The binder covers a mostly helical surface of a peptide maturation system acyl carrier-related protein from Ruminiclostridium cellobioparum, where hydrophobic side chains lie among charged ones. It is a 118-residue nanobody with three binding loops, CDR1 to CDR3. The structures here are computed, and every effect on binding is a prediction drawn from them.

Target: MKNILSRQSVNEKLSNIFINRFGLDLETVANEDFDRHLLGNVFRLAPRDLVYIYMDIEREFGVSIPDEAVTSGALATINGTIDLICSQLYKIEQDAV

Starting binder: EVQLVESGGGLVQAGGSLRLSCAASGSTLSRPLMRWYRQAPGKQRELVASIFDDGSTSYVDSVKGRFTISRDNAENTLYLQMNSLKPEDTAVYYCWDLAAGGGLYLYWGQGTQVTVSS

A model of the two together, with the target as the first chain:
Amino acid sequence: MKNILSRQSVNEKLSNIFINRFGLDLETVANEDFDRHLLGNVFRLAPRDLVYIYMDIEREFGVSIPDEAVTSGALATINGTIDLICSQLYKIEQDAV
Amino acid sequence: EVQLVESGGGLVQAGGSLRLSCAASGSTLSRPLMRWYRQAPGKQRELVASIFDDGSTSYVDSVKGRFTISRDNAENTLYLQMNSLKPEDTAVYYCWDLAAGGGLYLYWGQGTQVTVSS
Repeated sequence: MKNILSRQSVNEKLSNIFINRFGLDLETVANEDFDRHLLGNVFRLAPRDLVYIYMDIEREFGVSIPDEAVTSGALATINGTIDLICSQLYKIEQDAV
Repeated sequence: EVQLVESGGGLVQAGGSLRLSCAASGSTLSRPLMRWYRQAPGKQRELVASIFDDGSTSYVDSVKGRFTISRDNAENTLYLQMNSLKPEDTAVYYCWDLAAGGGLYLYWGQGTQVTVSS
């Protein structure tokens, strides 16, 4: 049974985005690093890479990322990104009922 | 700090053409993704077209074949060429910039009105 509101399902799809863009499988990332800044020394992504993640999220999950999420830095960490996606999917489910 | 200023809007008869411009100013290191959005009265803002810094583009289905997004790196300007305009294209058109530097920065223009009369 497919559950698009499942945090685990979001993690798996996000991992595919990271694999396709950066060759980074989130299953190989230590749990404490899920809160590390993606632009920092552990992941060393460029700000441009976060734009690619932004686009892939909107396309793959069918969500609109609010401006406030971008400017508040939600996409700066893996956990922030997962939280954002789950929040937007929840809003879509509530509006569809 | 980036400022986006749109121009080129106005009143045009159906079947006509307009070219919108969006001049970007400020010390932004890169502009990997720029977009045009539009908002008709009483409706939600909708994405019209996107352009990446590598020149690739995408469009909403309702404008494909009629609108062309482009950018001029030398003038730091985004364009929207709008041909075969329809009354349904009447809206305020907004420039949008997701800029990358020491982080992500999102900017909107003030908008330019496009009115298509039948």

Numbering runs sequentially along each chain, without an antibody scheme. Every replacement is in the binder, and each trial is built on and compared with the best design so far.

## Trial 1: Position 96

Would changing tryptophan 96 to valine hurt the binder's grip?

Prediction: Yes, it would weaken binding. This CDR3 tryptophan rests against target Tyr54, and the variant has no reliable pose. Valine is probably too small to replace that broad aromatic surface.

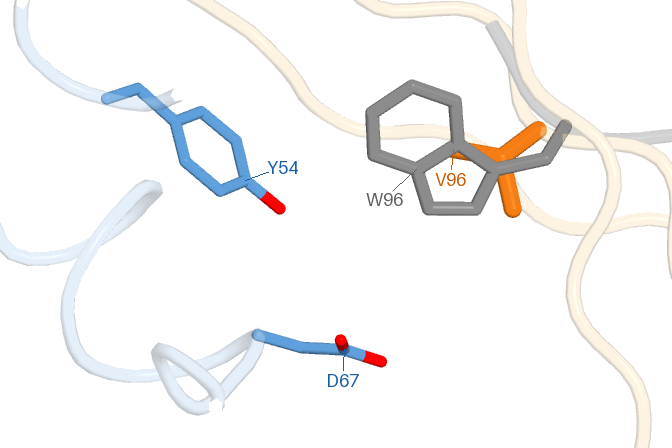
Tryptophan 96 to valine near Tyr54 and Asp67, with old side chains gray, new ones orange and target residues blue. Here and below, any dashes link polar atoms that lie close in one sampled model; some don't hold up in repeat predictions, and the text doesn't count them.

## Trial 2: Two leucines

What do leucine 33 to isoleucine and leucine 106 to glutamate do to the complex?

Prediction: They weaken it greatly, leaving its arrangement uncertain. Leu33 in CDR1 originally meets target Val51 and Met55, while Leu106 in CDR3 meets target Asp67. Glutamate could repel that aspartate, though either replacement may be responsible.

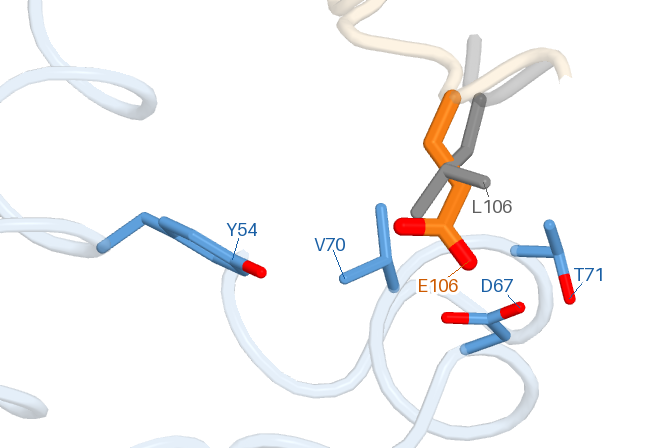
Leucine 106 to glutamate, overlaid on the earlier pose near target Asp67 and Val70.

## Trial 3: Position 31

Does arginine 31 to phenylalanine weaken or strengthen the grip?

Prediction: It strengthens it, and this becomes the best design so far. Neither CDR1 side chain touches the target steadily, so the effect may be indirect. Binder Arg35 gains a hydrogen bond to target Tyr54, and framework Trp108 packs against target Asp67, while Leu33 loses target Met55.

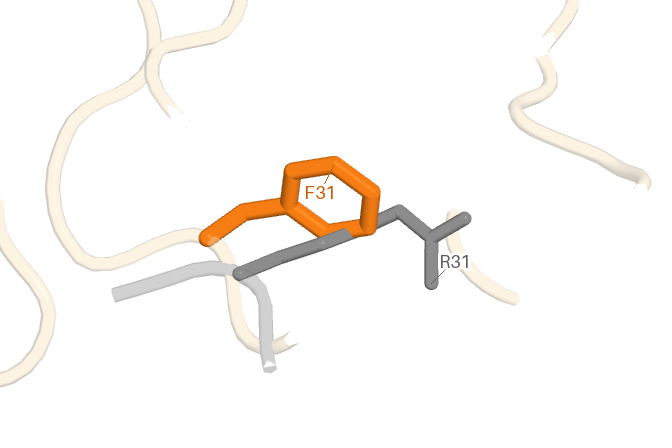
Arginine 31 to phenylalanine, with no target residue close enough to draw.

## Trial 4: Positions 32, 33 and 106

Do proline 32 to glycine, leucine 33 to glutamate and leucine 106 to lysine make the binder stick better?

Prediction: No, binding is far worse, with no dependable pose. The original residues touch target Arg48 and Val51, Tyr54, and Asp67, respectively. Loosening CDR1 while charging two hydrophobic positions plausibly disrupts that packing.

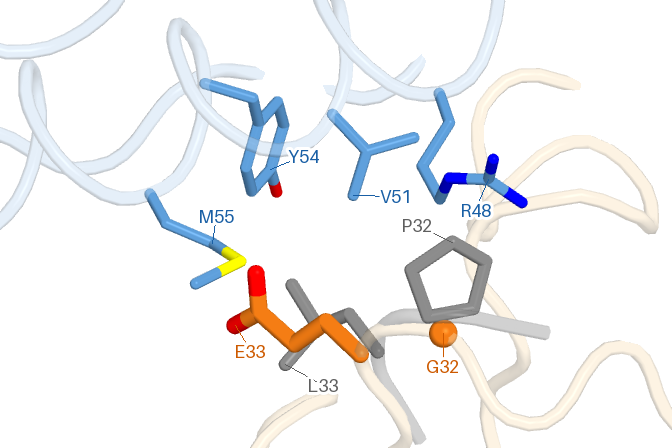
Proline 32 to glycine and leucine 33 to glutamate, overlaid near target Arg48, Val51 and Tyr54.

## Trial 5: Position 33

Leucine 33 to tyrosine: good idea or bad for binding?

Prediction: Bad; binding drops. Tyrosine keeps leucine's contact with target Tyr54, and binder Phe52 reaches target Arg59. But Pro32 loses target Arg48 and Arg35 loses its hydrogen bond to Tyr54, suggesting that the larger ring shifts its neighbors here.

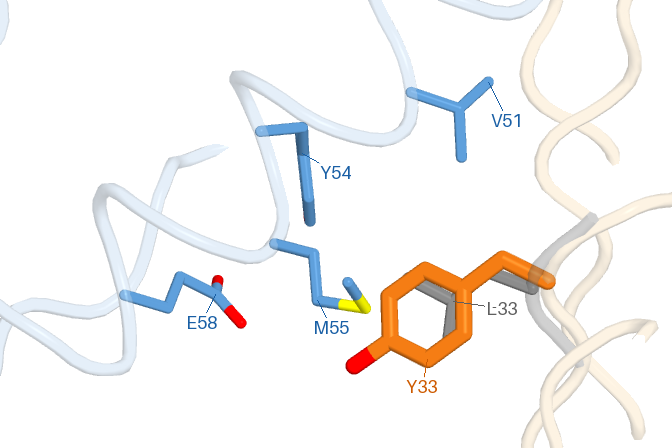
Leucine 33 to tyrosine near target Tyr54, Met55 and Glu58.

## Trial 6: Positions 33, 101 and 102

Would leucine 33 to tyrosine, glycine 101 to alanine and glycine 102 to asparagine hurt the grip?

Prediction: No, binding should hold about steady. Tyr33 adds packing with target Met55 and a hydrogen bond to Glu58, perhaps offsetting the same two losses seen in trial 5. The two CDR3 positions only graze the target, before and after.

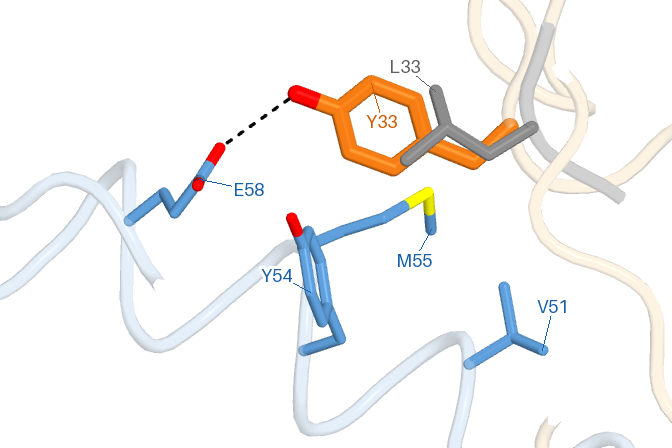
Leucine 33 to tyrosine beside target Tyr54, Met55 and Glu58.

## Trial 7: Positions 31, 33 and 102

What do phenylalanine 31 to arginine, leucine 33 to tyrosine and glycine 102 to aspartate do to the complex?

Prediction: Nothing notable. Tyr33 again adds target Met55, position 31 still lacks steady contact, and position 102 still brushes target Leu39 and Pro47. Opposing effects may cancel. The trial 3 design stays ahead.

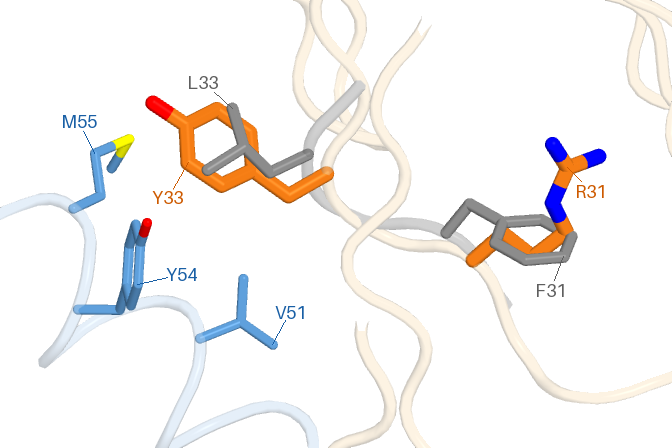
Phenylalanine 31 to arginine and leucine 33 to tyrosine, with target Val51, Tyr54 and Met55.

## Trial 8: Positions 30, 101 and 102

Do serine 30 to arginine, glycine 101 to alanine and glycine 102 to asparagine weaken or strengthen the grip?

Prediction: They strengthen it, and all three carry forward. Position 30 loses a faint contact with target Arg48, and the other two remain peripheral. However, Leu33 regains target Met55, and Phe52 in CDR2 adds target Val51 and Tyr52. Replacing glycines may steady CDR3, but no single replacement can be credited.

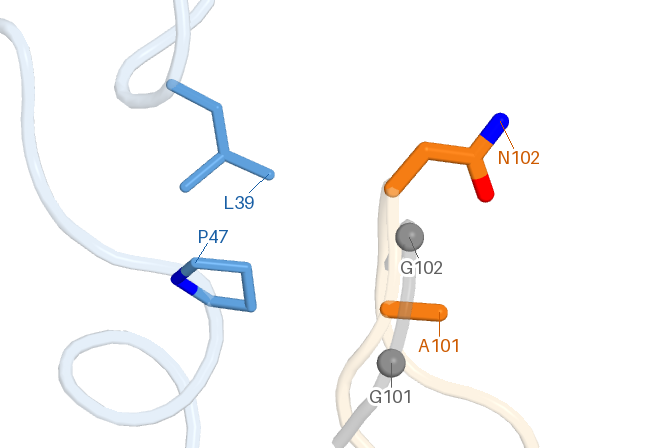
Glycine 101 to alanine and glycine 102 to asparagine near target Leu39 and Pro47.

## Trial 9: Positions 35, 54 and 104

Do arginine 35 to serine, aspartate 54 to alanine and leucine 104 to tryptophan improve binding?

Prediction: No, it becomes far worse, and the pose is unresolved. Serine cannot keep Arg35's salt bridge to target Glu58, and tryptophan may crowd Leu104's place against target Leu50 and Leu75. Binder Asp54 only skims target Arg48 beforehand.

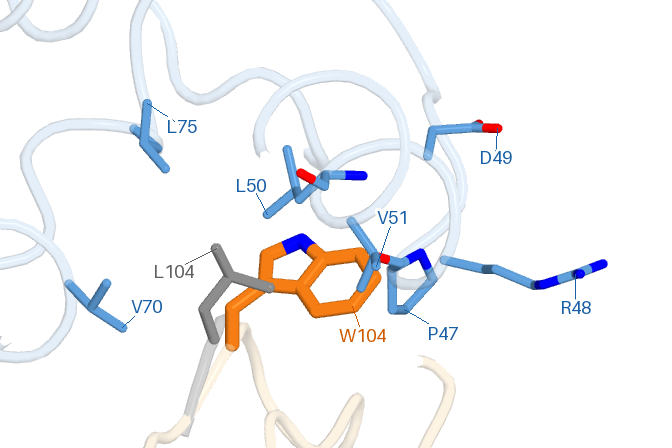
Leucine 104 to tryptophan, overlaid near target Leu50, Val70 and Leu75.

## Trial 10: Positions 35, 52 and 104

Arginine 35 to methionine, phenylalanine 52 to tryptophan and leucine 104 to tryptophan: good idea or bad?

Prediction: Bad; binding falls sharply, without a trustworthy pose. Methionine is long but uncharged, so it cannot form the salt bridge either. Phe52 already fits against target Arg48, Val51, Tyr52 and Met55, and two bulky tryptophans may overfill the interface.

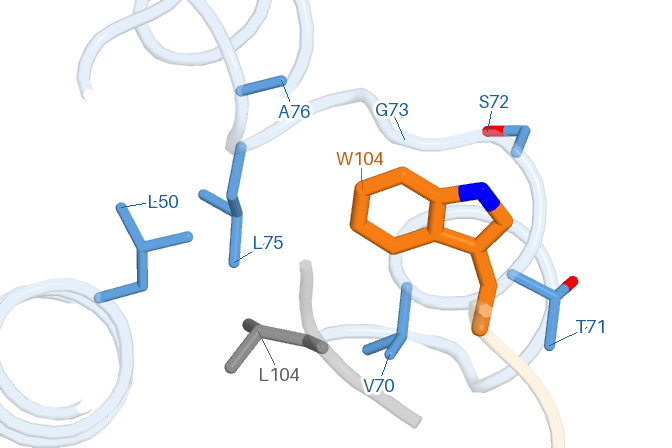
Leucine 104 to tryptophan, overlaid beside target Leu50, Val70 and Leu75.

## Trial 11: Position 53

Would aspartate 53 to serine hurt the grip?

Prediction: Yes, severely. This CDR2 aspartate forms a salt bridge with target Arg48, and with neutral serine no convincing pose emerges. This design appears to depend on the charge pair.

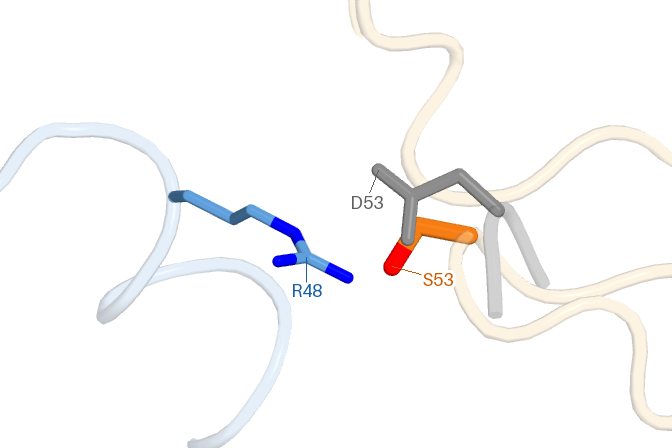
Aspartate 53 to serine, overlaid near target Arg48.

## Trial 12: Positions 102 to 104

What do asparagine 102 to glycine, glycine 103 to alanine and leucine 104 to methionine do to the complex?

Prediction: They weaken it greatly, and its geometry becomes uncertain. The first two positions start with only glancing contacts, whereas Leu104 nestles against target Leu50 and Leu75. Methionine is also hydrophobic, so side-chain shape or altered loop geometry may be the problem.

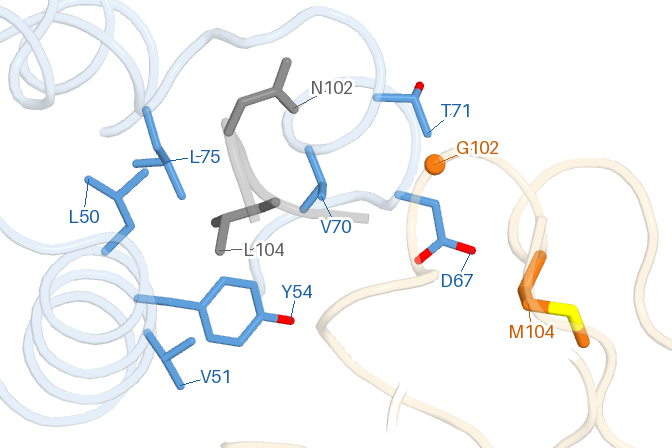
Asparagine 102 to glycine and leucine 104 to methionine, overlaid near target Leu50 and Leu75.

## Trial 13: Positions 52, 98 and 106

Do phenylalanine 52 to arginine, leucine 98 to tyrosine and leucine 106 to phenylalanine weaken or strengthen the grip?

Prediction: They weaken it sharply, with no settled pose. Arginine brings positive charge to a position touching target Arg48. The rings may also be too large where Leu98 meets target Val51 and Tyr54 and Leu106 meets Asp67.

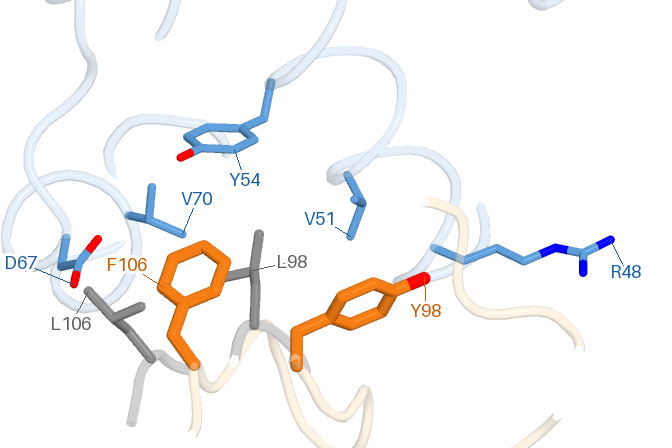
Leucine 98 to tyrosine and leucine 106 to phenylalanine near target Val51, Tyr54 and Asp67.

## Trial 14: Positions 53 and 104

Do aspartate 53 to glycine and leucine 104 to lysine make the binder stick better?

Prediction: No, binding is far worse and the pose unreliable. Glycine removes the salt bridge to target Arg48, while lysine puts a charge where leucine meets target Leu50 and Leu75. Either could be costly.

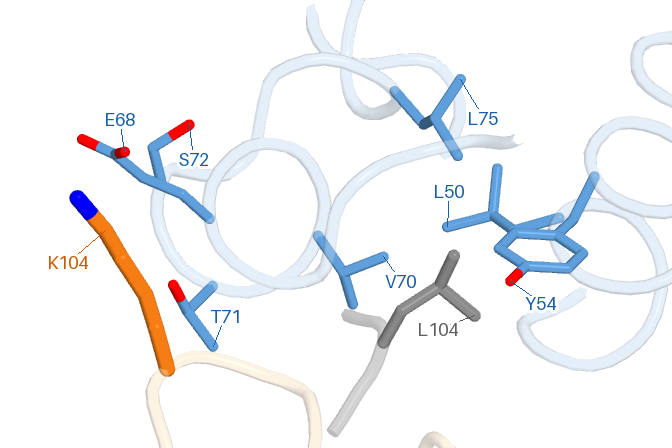
Leucine 104 to lysine, overlaid near target Leu50, Val70 and Leu75.

## Trial 15: Positions 32, 33 and 100

Proline 32 to phenylalanine, leucine 33 to tyrosine and alanine 100 to glycine: good idea or bad?

Prediction: Bad; binding drops steeply. Position 32 trades target Val51 for Tyr52, and Tyr33 adds a hydrogen bond to target Glu58. Glycine largely gives up alanine's packing against target Pro47, and binder Phe52 slips from target Val51 and Tyr52 toward Arg59. These losses may outweigh the new contacts.

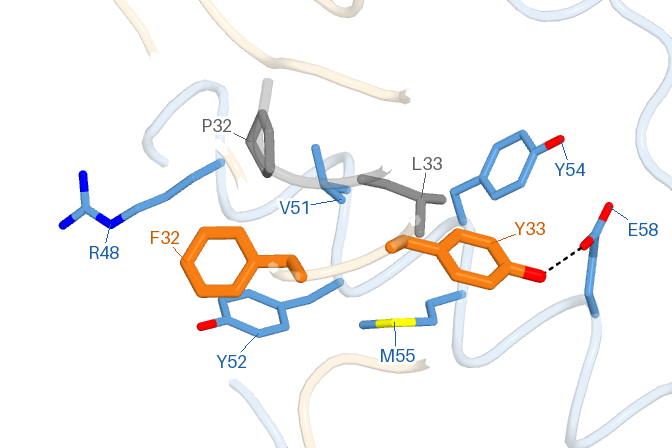
Proline 32 to phenylalanine and leucine 33 to tyrosine near target Arg48, Tyr52 and Glu58.

## Trial 16: Positions 32 and 56

Would proline 32 to phenylalanine and serine 56 to threonine hurt the grip?

Prediction: No, they would improve it, giving a new best design so far. Phe32 keeps proline's contacts with target Arg48 and Val51, perhaps with more surface, while position 56 has no steady contact either way. Leu104 gains target Val51, and binder Asp53 no longer holds its salt bridge.

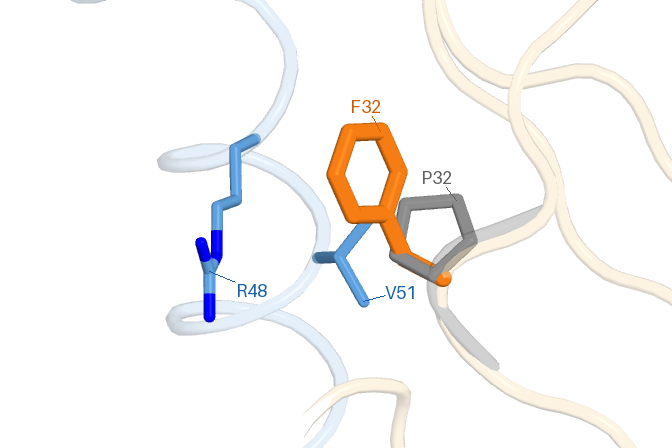
Proline 32 to phenylalanine beside target Arg48 and Val51.

## Trial 17: Positions 53, 100 and 106

What do aspartate 53 to glutamate, alanine 100 to leucine and leucine 106 to asparagine do to the complex?

Prediction: They weaken it greatly, leaving no credible pose. Asp53 has no steady contact to lose, so suspicion falls on CDR3. Leucine may not fit alanine's spot against target Pro47, and asparagine offers less nonpolar surface where Leu106 meets target Asp67.

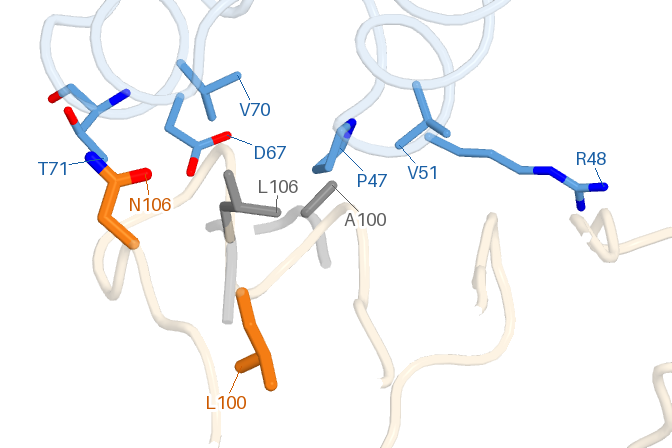
Alanine 100 to leucine and leucine 106 to asparagine, overlaid near target Pro47 and Asp67.

## Trial 18: Positions 29, 33 and 53

Do leucine 29 to glycine, leucine 33 to tyrosine and aspartate 53 to serine weaken or strengthen the grip?

Prediction: They strengthen it, and all three are kept. Tyr33 adds target Val51 to Tyr54 and Met55. Binder Phe31 takes over target Arg48 and Val51 from Phe32 and also reaches Tyr52. Positions 29 and 53 have no steady contacts, though glycine may let CDR1 rearrange. Unlike in trial 11, Ser53 is tolerated, probably because the salt bridge is already gone.

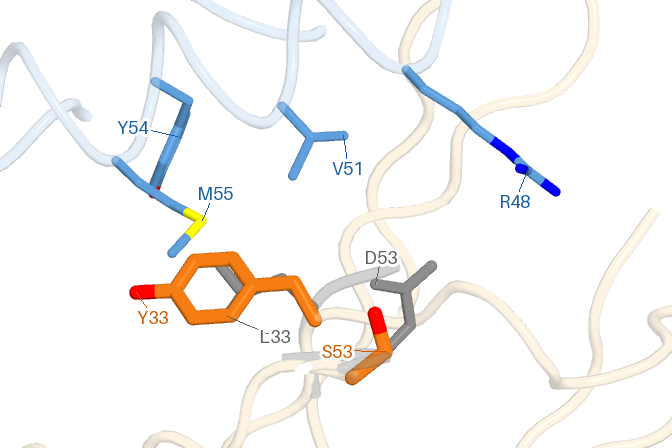
Leucine 33 to tyrosine and aspartate 53 to serine, with target Arg48, Val51, Tyr54 and Met55.

## What this target wants

The best design overall combines trials 3, 8, 16 and 18. Its modeled interface is confident, and it is predicted to bind far better than the start.

Final binder: EVQLVESGGGLVQAGGSLRLSCAASGSTGRFFYMRWYRQAPGKQRELVASIFSDGTTSYVDSVKGRFTISRDNAENTLYLQMNSLKPEDTAVYYCWDLAAANGLYLYWGQGTQVTVSS

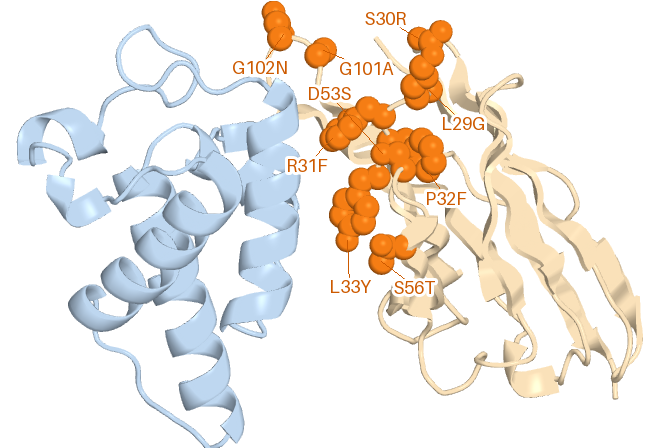
The final complex, with the target pale blue, the binder pale orange and side chains that differ from the start as orange spheres.

The predictions favor aromatic side chains over the target's helical surface: binder Phe31 on Arg48, Val51 and Tyr52, Phe52 on Tyr52 and Met55, and Trp96 on Tyr54. Binder Tyr33 fits this patch in the final design but weakens predicted binding when tried alone, so its surroundings matter.

In CDR3, they favor a small Ala100 against target Pro47 and Arg48, with leucines at 98, 104 and 106 covering target Leu50, Val51, Tyr54, Asp67 and Val70. Two polar links persist: binder Arg35's salt bridge to target Glu58 and binder Trp108's hydrogen bond to target Asp67.

They disfavor shrinking Trp96, or removing Asp53 while it pairs with target Arg48. Losing Arg35 and adding charge or bulk at the CDR3 leucines also look risky, although those replacements are only tested in combination.